# Shaping a minibinder for ribonuclease VapC

The target is the ribonuclease VapC from Pseudomonadota, or possibly one domain of it. Its binding site spans helices and neighbouring loops, mixing hydrophobic, polar and charged side chains.

Target sequence: MVNQISYLLDTNTISELAKPQPNSEVLRQFYASQHEIAIPSIVWHELRFGWLKMADGQRKQLIAAFLHDVVSLIPILDYDAQAAKIHAEIRIQTQKVGANIPFVDGQIAAIAMAQGLILVSRNTKDFQAIDGLRLINWFAETP

The binder has 70 residues and meets this surface with two helices.

Starting sequence: MIEEVKRKIAEKLREAEELIREFESAQKKGESEEKFYSLLEKYIGIRKDGLLLFKELRRLEAIEAAAEGQ

Here is the predicted structure of the unmutated complex.
């Protein structure tokens, strides 16, 4: 049986789960969809870097548990050759319409498109110029 | 086997929903950061349990699919 991954989460969305006062709709969506979620390796890097920067204490220990017990159990998707091919096409397409897409955001979008996934981001405006990218925002109050 | 795992997943989903309501109540009451960390620790545990149950479900589904000759 092939697992059905539907959603690729950006750093802001996945990191919400470990905040002291997390958005409740993000929590609901993550738990309801937990078997369909992946993150890009780029996001894993950002999460670990953020953790390494934290001062020692209770919060750092809690984030360590979150990374080990929750995030490490989620599929982590690489920026591979297929994603790189799509990313180049994104860059040409967005340059033609004058959009300035940060390189990392283009990589994340390309991974989502290469795998047929919906990109989950709070900053959907940052991605709107990319043709064919499916986007949703779990911070929105609608389902 | 598979139905039992699905039932356990549903139970964890209900536990998560109740805990989310506790987060919302704590926010309305202006509870301390220590209270939020306690709730977050519980949530991490429920999430871990749910992910492990989904991993088991996928394992069982793969075995069933192989036996059915897909």
């Amino acid at each position: 049986m092939v697992n059905q991954i539907s959603y690729l989460l950006d750093t802001n969305t996945i990191s919400e789960l470990a905040k002291p006062q997390p958005n409740s709709e993000v929590l609901r969506q993550f738990y309801a969809s937990q078997h369909e979620i992946a993150i890009p390796s780029i996001v894993w890097h950002e999460l670990r870097f953020g953790w390494l920067k934290m001062a020692d204490g209770q919060r750092k220990q809690l984030i360590a548990a979150f990374l080990h017990d929750v995030v490490s159990l989620i599929p982590i998707l690489d920026y591979d050759a297929q994603a790189a091919k799509i990313h180049a096409e994104i860059r040409i397409q967005t340059q033609k319409v004058g959009a300035n897409i940060p390189f990392v955001d283009g990589q994340i979008a390309a991974i989502a498109m290469a795998q047929g996934l919906i990109l989950v981001s709070r900053n959907t405006k940052d991605f709107q110029a990319i043709d064919g990218l499916r986007l949703i925002n779990w911070f929105a109050e609608t389902p | 086997m598979i139905e039992e795992v699905k039932r356990k997943i549903a139970e964890k989903l209900r536990e998560a929903e109740e805990l989310i309501r506790e987060f919302e109540s704590a926010q309305k009451k202006g509870e301390s950061e220590e209270k939020f960390y306690s709730l977050l620790e519980k949530y991490i545990g429920i999430r871990k349990d749910g992910l492990l149950l989904f991993k088991e479900l996928r394992r069982l589904e793969a075995i069933e699919a192989a036996a059915e000759g897909q």

Every structure and every effect on binding described here comes from computation, not experiment. Each mutant is made from, and compared with, the best design so far, called the baseline.

## G50L

Problem: Binder Gly50, in helix 2, only grazes target Tyr31 and Gln34. What does leucine do here?

Solution: Predicted stability is about the same, so glycine stays. Leu50 rests against both residues, but hydrogen bonds to target Tyr31 and Leu27 disappear elsewhere, perhaps cancelling the gain.

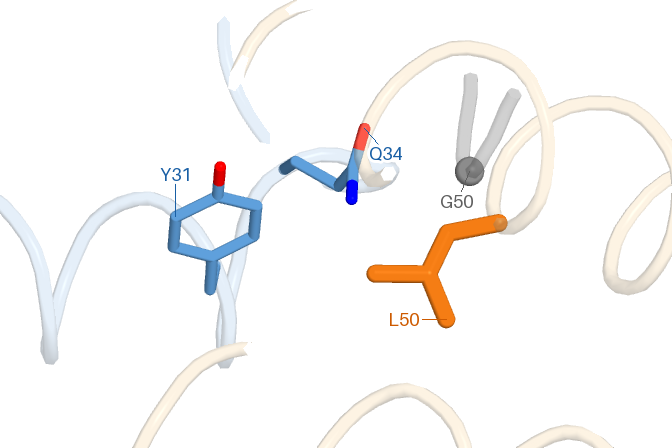
G50L beside target Tyr31 and Gln34, with the old side chain gray, the new one orange and target residues blue. Only one of the repeated predictions is pictured each time, with dashes for its possible hydrogen bonds; the discussion ignores those that don't recur across predictions.

## I44V

Problem: Binder Ile44, in helix 2, lies against target Leu62, Phe66 and Val70. What if it shrinks to valine?

Solution: The complex is predicted to be about as stable, and isoleucine remains. Valine makes only glancing contact, suggesting that close packing here is dispensable.

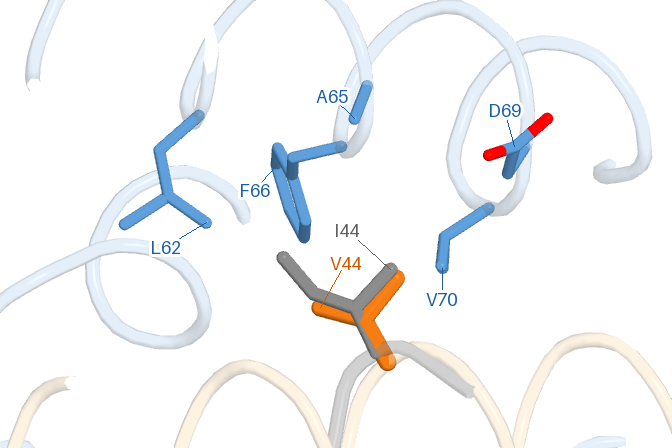
I44V near target Leu62, Phe66 and Val70.

## F54Q

Problem: In binder helix 2, Phe54 meets target Gln34 and His35. How does glutamine compare?

Solution: No real change in stability is predicted, so Phe54 stays. Glutamine retains the His35 contact, while a salt bridge to target Arg28 is lost elsewhere. The ring seems to contribute little.

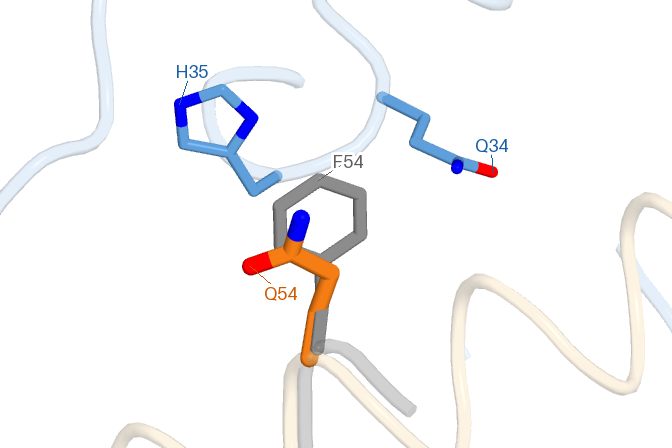
F54Q with target Gln34 and His35.

## L51K

Problem: Binder Leu51, in helix 2, touches target Gln34, Val70 and Leu73, and its backbone hydrogen-bonds to Gln34. What happens with lysine?

Solution: Predicted stability hardly moves, and leucine is retained. Lys51 merely brushes target Gln34 and His35, and polar bonds vanish elsewhere. The contacts do not explain this tolerance.

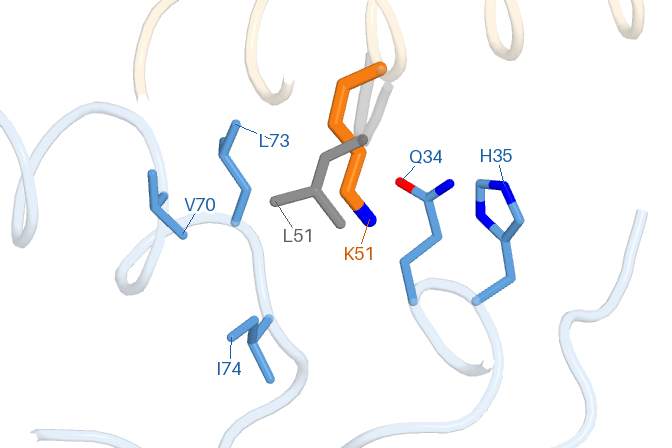
L51K among target Gln34, His35, Val70 and Leu73.

## F36Y

Problem: Binder Phe36, in helix 2, leans on target loop residues Pro20 and Gln21. Does tyrosine's added hydroxyl matter?

Solution: The mutation is predicted to be neutral and is not kept. Tyrosine meets the same partners, its hydroxyl apparently adding nothing.

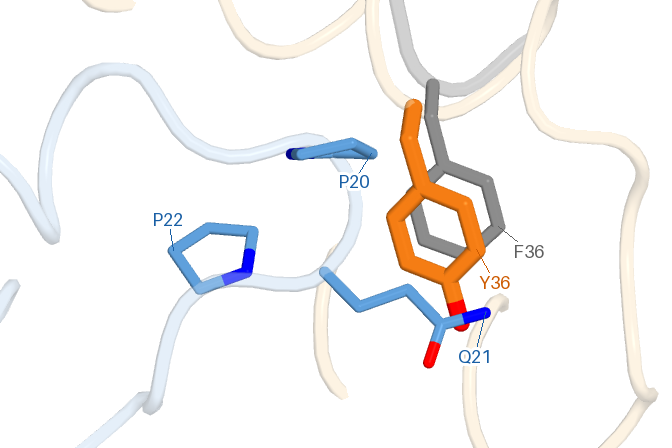
F36Y beside target Pro20, Gln21 and Pro22.

## Y37F

Problem: Next along the binder, Tyr37 contacts target Pro20 and Arg59. What follows from removing its hydroxyl?

Solution: Modelled stability stays level, and the baseline stands. Phe37 keeps Arg59 and trades Pro20 for target Gln58 and Leu62, plausibly an even exchange.

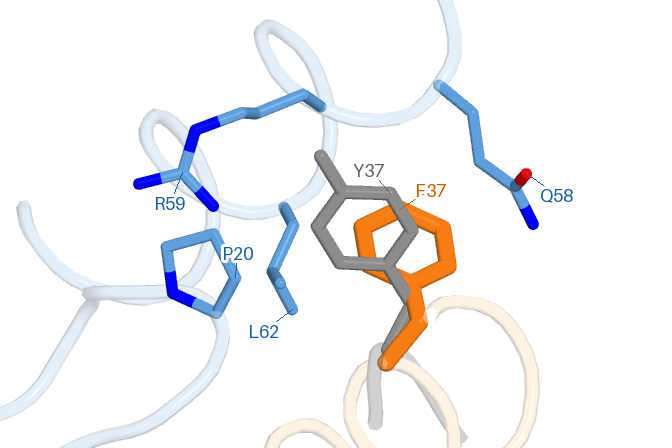
Y37F with target Pro20, Gln58, Arg59 and Leu62.

## R47M

Problem: Binder Arg47, in helix 2, sits against target Phe30, Tyr31, Gln34 and Val70. How does methionine fare?

Solution: It is predicted to stabilize the complex greatly, and this mutant becomes the baseline. Met47 nestles among target Leu17, Phe30, Tyr31 and Val70, its backbone hydrogen-bonding to Tyr31. Binder Leu51 also reaches target Ile74. A flexible, nonpolar chain probably suits this hydrophobic patch because it avoids the cost of stripping water from a charge.

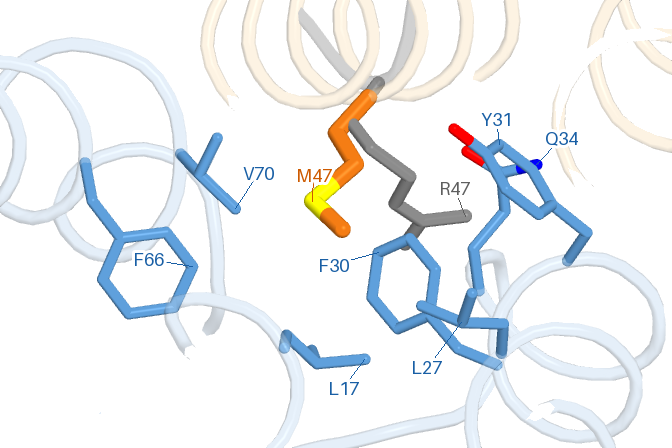
R47M among target Leu17, Phe30, Tyr31 and Val70.

## I20L and F23W

Problem: In binder helix 1, Ile20 touches target Ser24, Leu27 and Arg28, while Phe23 touches target Pro22 and Leu27. What do leucine and tryptophan do together?

Solution: The pair is predicted to destabilize the complex and is dropped. Trp23 keeps the old partners, but Leu20 loses Ser24. Binder Glu17 loses its salt bridge to target Arg28, and binder Glu24 its hydrogen bond to target Ser24. Altered branching or extra bulk may shift the helix, though neither mutation can be blamed alone.

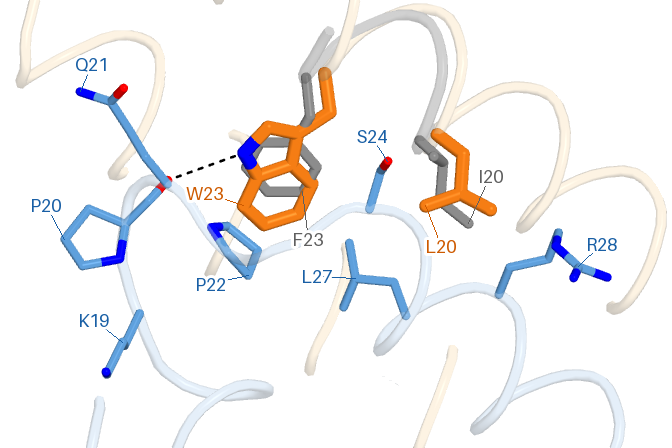
I20L and F23W near target Pro22, Ser24, Leu27 and Arg28.

## Y43N and E61Q

Problem: In binder helix 2, Tyr43 rests on target Leu27 and Tyr31, while Glu61 has no lasting target contact. What comes of asparagine and glutamine, respectively?

Solution: A large stabilization is predicted, and both mutations enter the baseline. Asn43 hydrogen-bonds to the backbone of target Leu17, and to target Tyr31 through both its side chain and its backbone. Gln61 only skims target Met1 and Val2. A compact amide satisfying polar groups at the interface is a plausible cause, but this mutant does not separate the two changes.

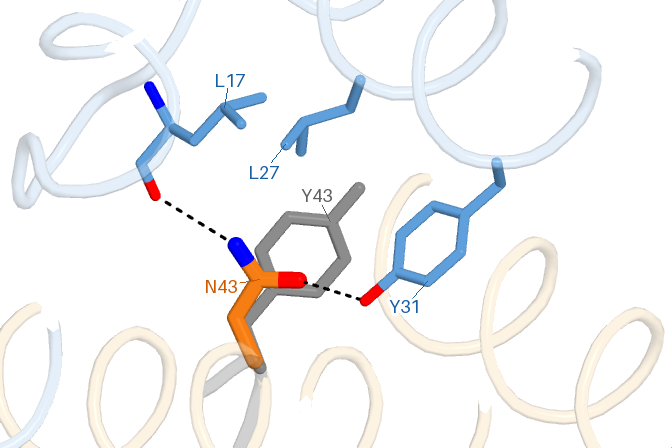
Y43N with target Leu17, Leu27 and Tyr31.

## L52Q

Problem: Binder Leu52, in helix 2, contacts target Leu73. What does polar glutamine change?

Solution: Very little in predicted stability, so leucine stays. Gln52 still lies against Leu73, suggesting that this contact does not require a fully hydrophobic residue.

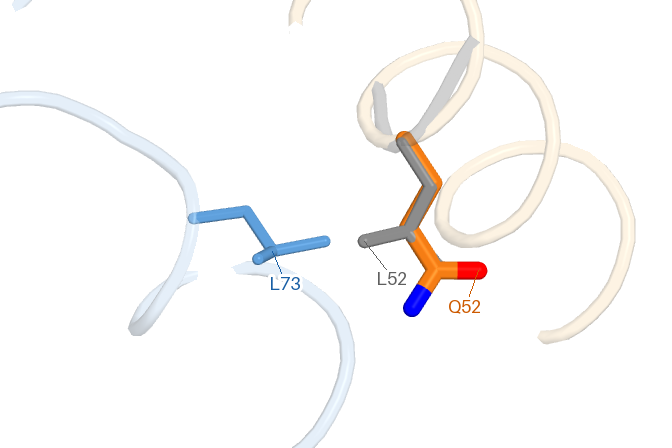
L52Q beside target Leu73.

## Q27K and F36H

Problem: Binder Gln27, in helix 1, touches target Gln21, and binder Phe36, in helix 2, covers target Pro20 and Gln21. How do lysine and histidine compare?

Solution: Together they are predicted to leave stability much as it is, and neither is kept. Lys27 scarcely reaches Gln21, while His36 preserves the ring contacts and hydrogen-bonds to the Pro20 backbone. Loss and gain may balance.

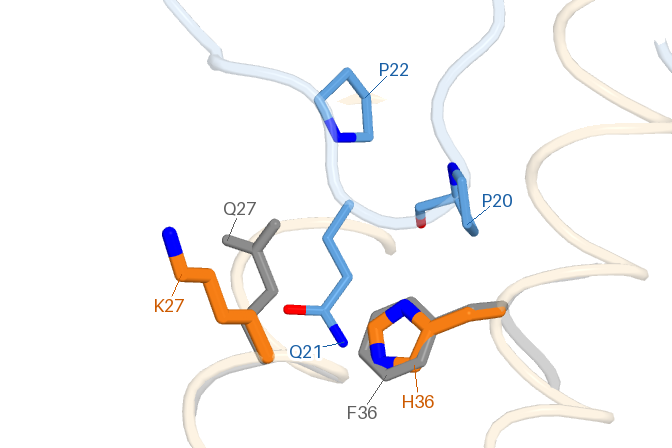
Q27K and F36H near target Pro20, Gln21 and Pro22.

## I44K and L51R

Problem: Along binder helix 2, Ile44 now meets target Leu62 and Phe66, and Leu51 meets target Phe30, Gln34, Val70, Leu73 and Ile74. What if they become lysine and arginine?

Solution: This mutant is predicted to destabilize the complex severely and is discarded. Lys44 touches target Ala65 and forms a salt bridge with target Asp69. Arg51 hydrogen-bonds to the backbones of target Gln34 and Leu73. However, the two positions give up target Leu62, Phe66, Phe30 and Val70, and the new polar bonds probably cannot repay that combined loss. Since I44V and L51K are each tolerated in the starting design, the cost may depend on the pairing or on the newer baseline.

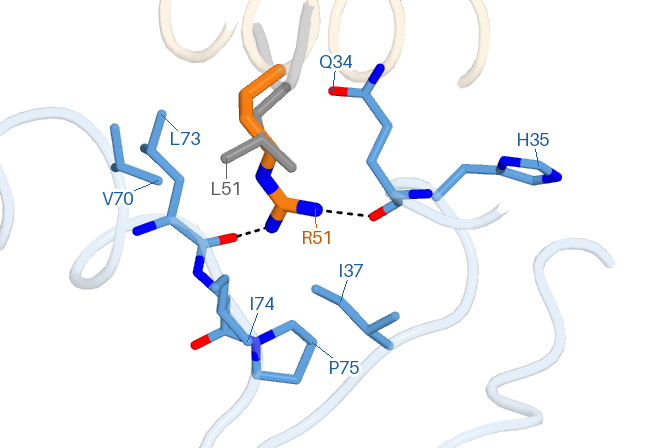
L51R among target Gln34, Val70, Leu73 and Ile74.

## N43Y

Problem: Binder Asn43, in helix 2, hydrogen-bonds to target Leu17 and Tyr31. What happens if tyrosine returns while binder Gln61 remains?

Solution: Strong destabilization is predicted, so Asn43 stays. Tyr43 contacts target Leu27 and hydrogen-bonds to its backbone, but forfeits asparagine's bonds. This isolates position 43 and points to Y43N as the main source of the earlier gain, probably because the short amide fits those polar partners.

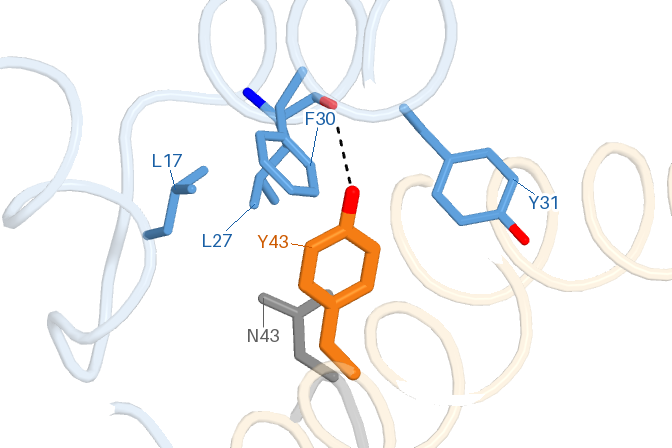
N43Y with target Leu17, Leu27, Phe30 and Tyr31.

## K48H

Problem: Binder Lys48, in helix 2, forms a salt bridge with target Asp69. How does histidine fare?

Solution: The predicted effect is negligible, and lysine remains. His48 still touches Asp69 and hydrogen-bonds to its backbone, which may substitute for the salt bridge.

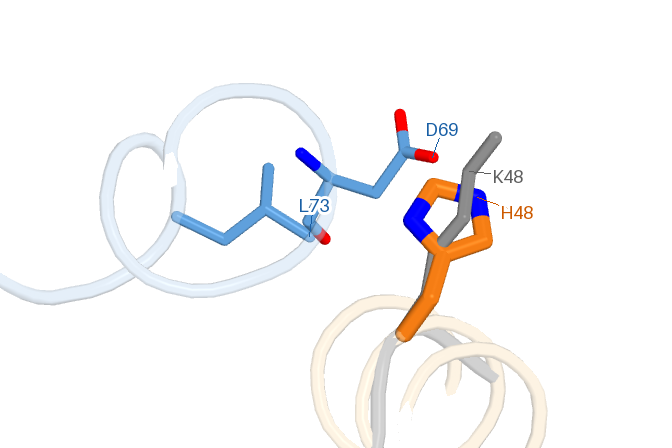
K48H beside target Asp69 and Leu73.

## L40Q and K48N

Problem: In binder helix 2, Leu40 lies against target Ala18, Lys19, Pro20 and Leu62, while Lys48 pairs with target Asp69. What do amide side chains do here?

Solution: They are predicted neither to stabilize nor to destabilize the complex appreciably, so the baseline holds. Gln40 keeps most of leucine's contacts and hydrogen-bonds to the backbones of target Leu17 and Lys19. Asn48 bonds to the Asp69 backbone. Losses elsewhere, including binder Met47's hydrogen bond to target Tyr31, may offset these gains.

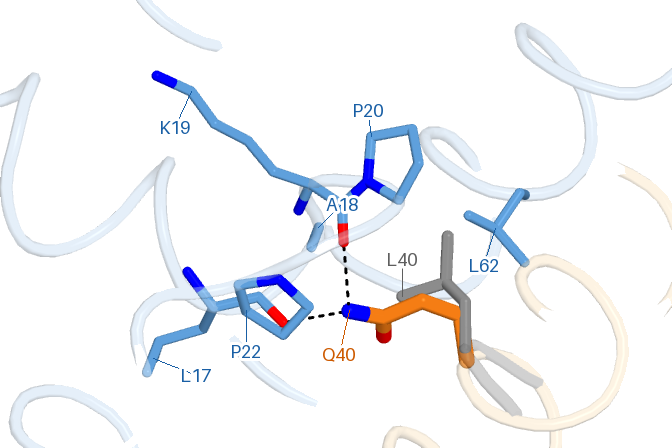
L40Q among target Leu17, Ala18, Lys19 and Leu62.

## L52Y

Problem: Binder Leu52, in helix 2, rests on target Leu73. What does an aromatic ring do in its place?

Solution: Computed stability is essentially unchanged, and leucine is kept. Tyr52 makes only faint contact with Leu73, suggesting that little depends on this position.

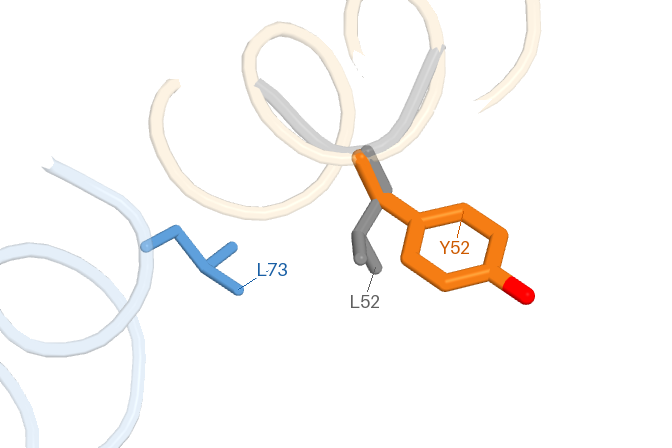
L52Y beside target Leu73.

## What this target wants from a binder

The best design carries R47M, Y43N and E61Q. It is predicted to form a far more stable complex than the starting design, with a confidently modelled interface.

Final sequence: MIEEVKRKIAEKLREAEELIREFESAQKKGESEEKFYSLLEKNIGIMKDGLLLFKELRRLQAIEAAAEGQ

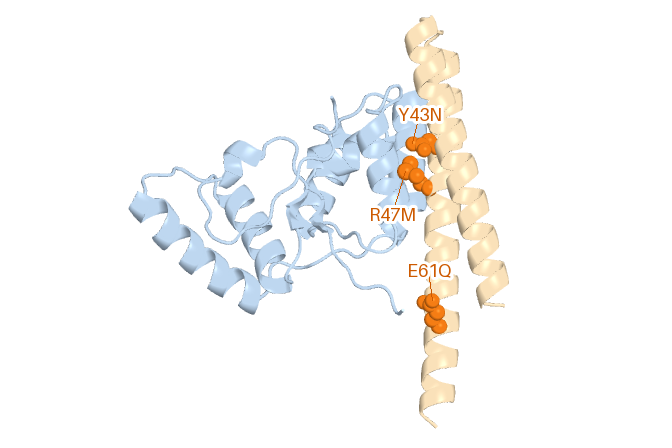
The final complex, with the target pale blue, the binder pale orange and the side chains from R47M, Y43N and E61Q as orange spheres.

The predictions chiefly favor two residues a turn apart on binder helix 2. Position 47 does better with nonpolar methionine than with arginine against target Leu17, Phe30, Tyr31, Phe66 and Val70. Position 43 does better with a small amide, which hydrogen-bonds to target Tyr31 and the Leu17 backbone, than with bulky tyrosine.

Around them, the predictions favor keeping binder Ile20 and Phe23 over the leucine and tryptophan pair, and keeping hydrophobic Ile44 and Leu51 over positive charges at both. Binder positions 27, 36, 37, 40, 48, 50, 52 and 54 accept the substitutions tried without predicted benefit. Extra hydrogen bonds alone are no guarantee of a gain: the predictions favor polar contacts that leave the surrounding hydrophobic packing intact.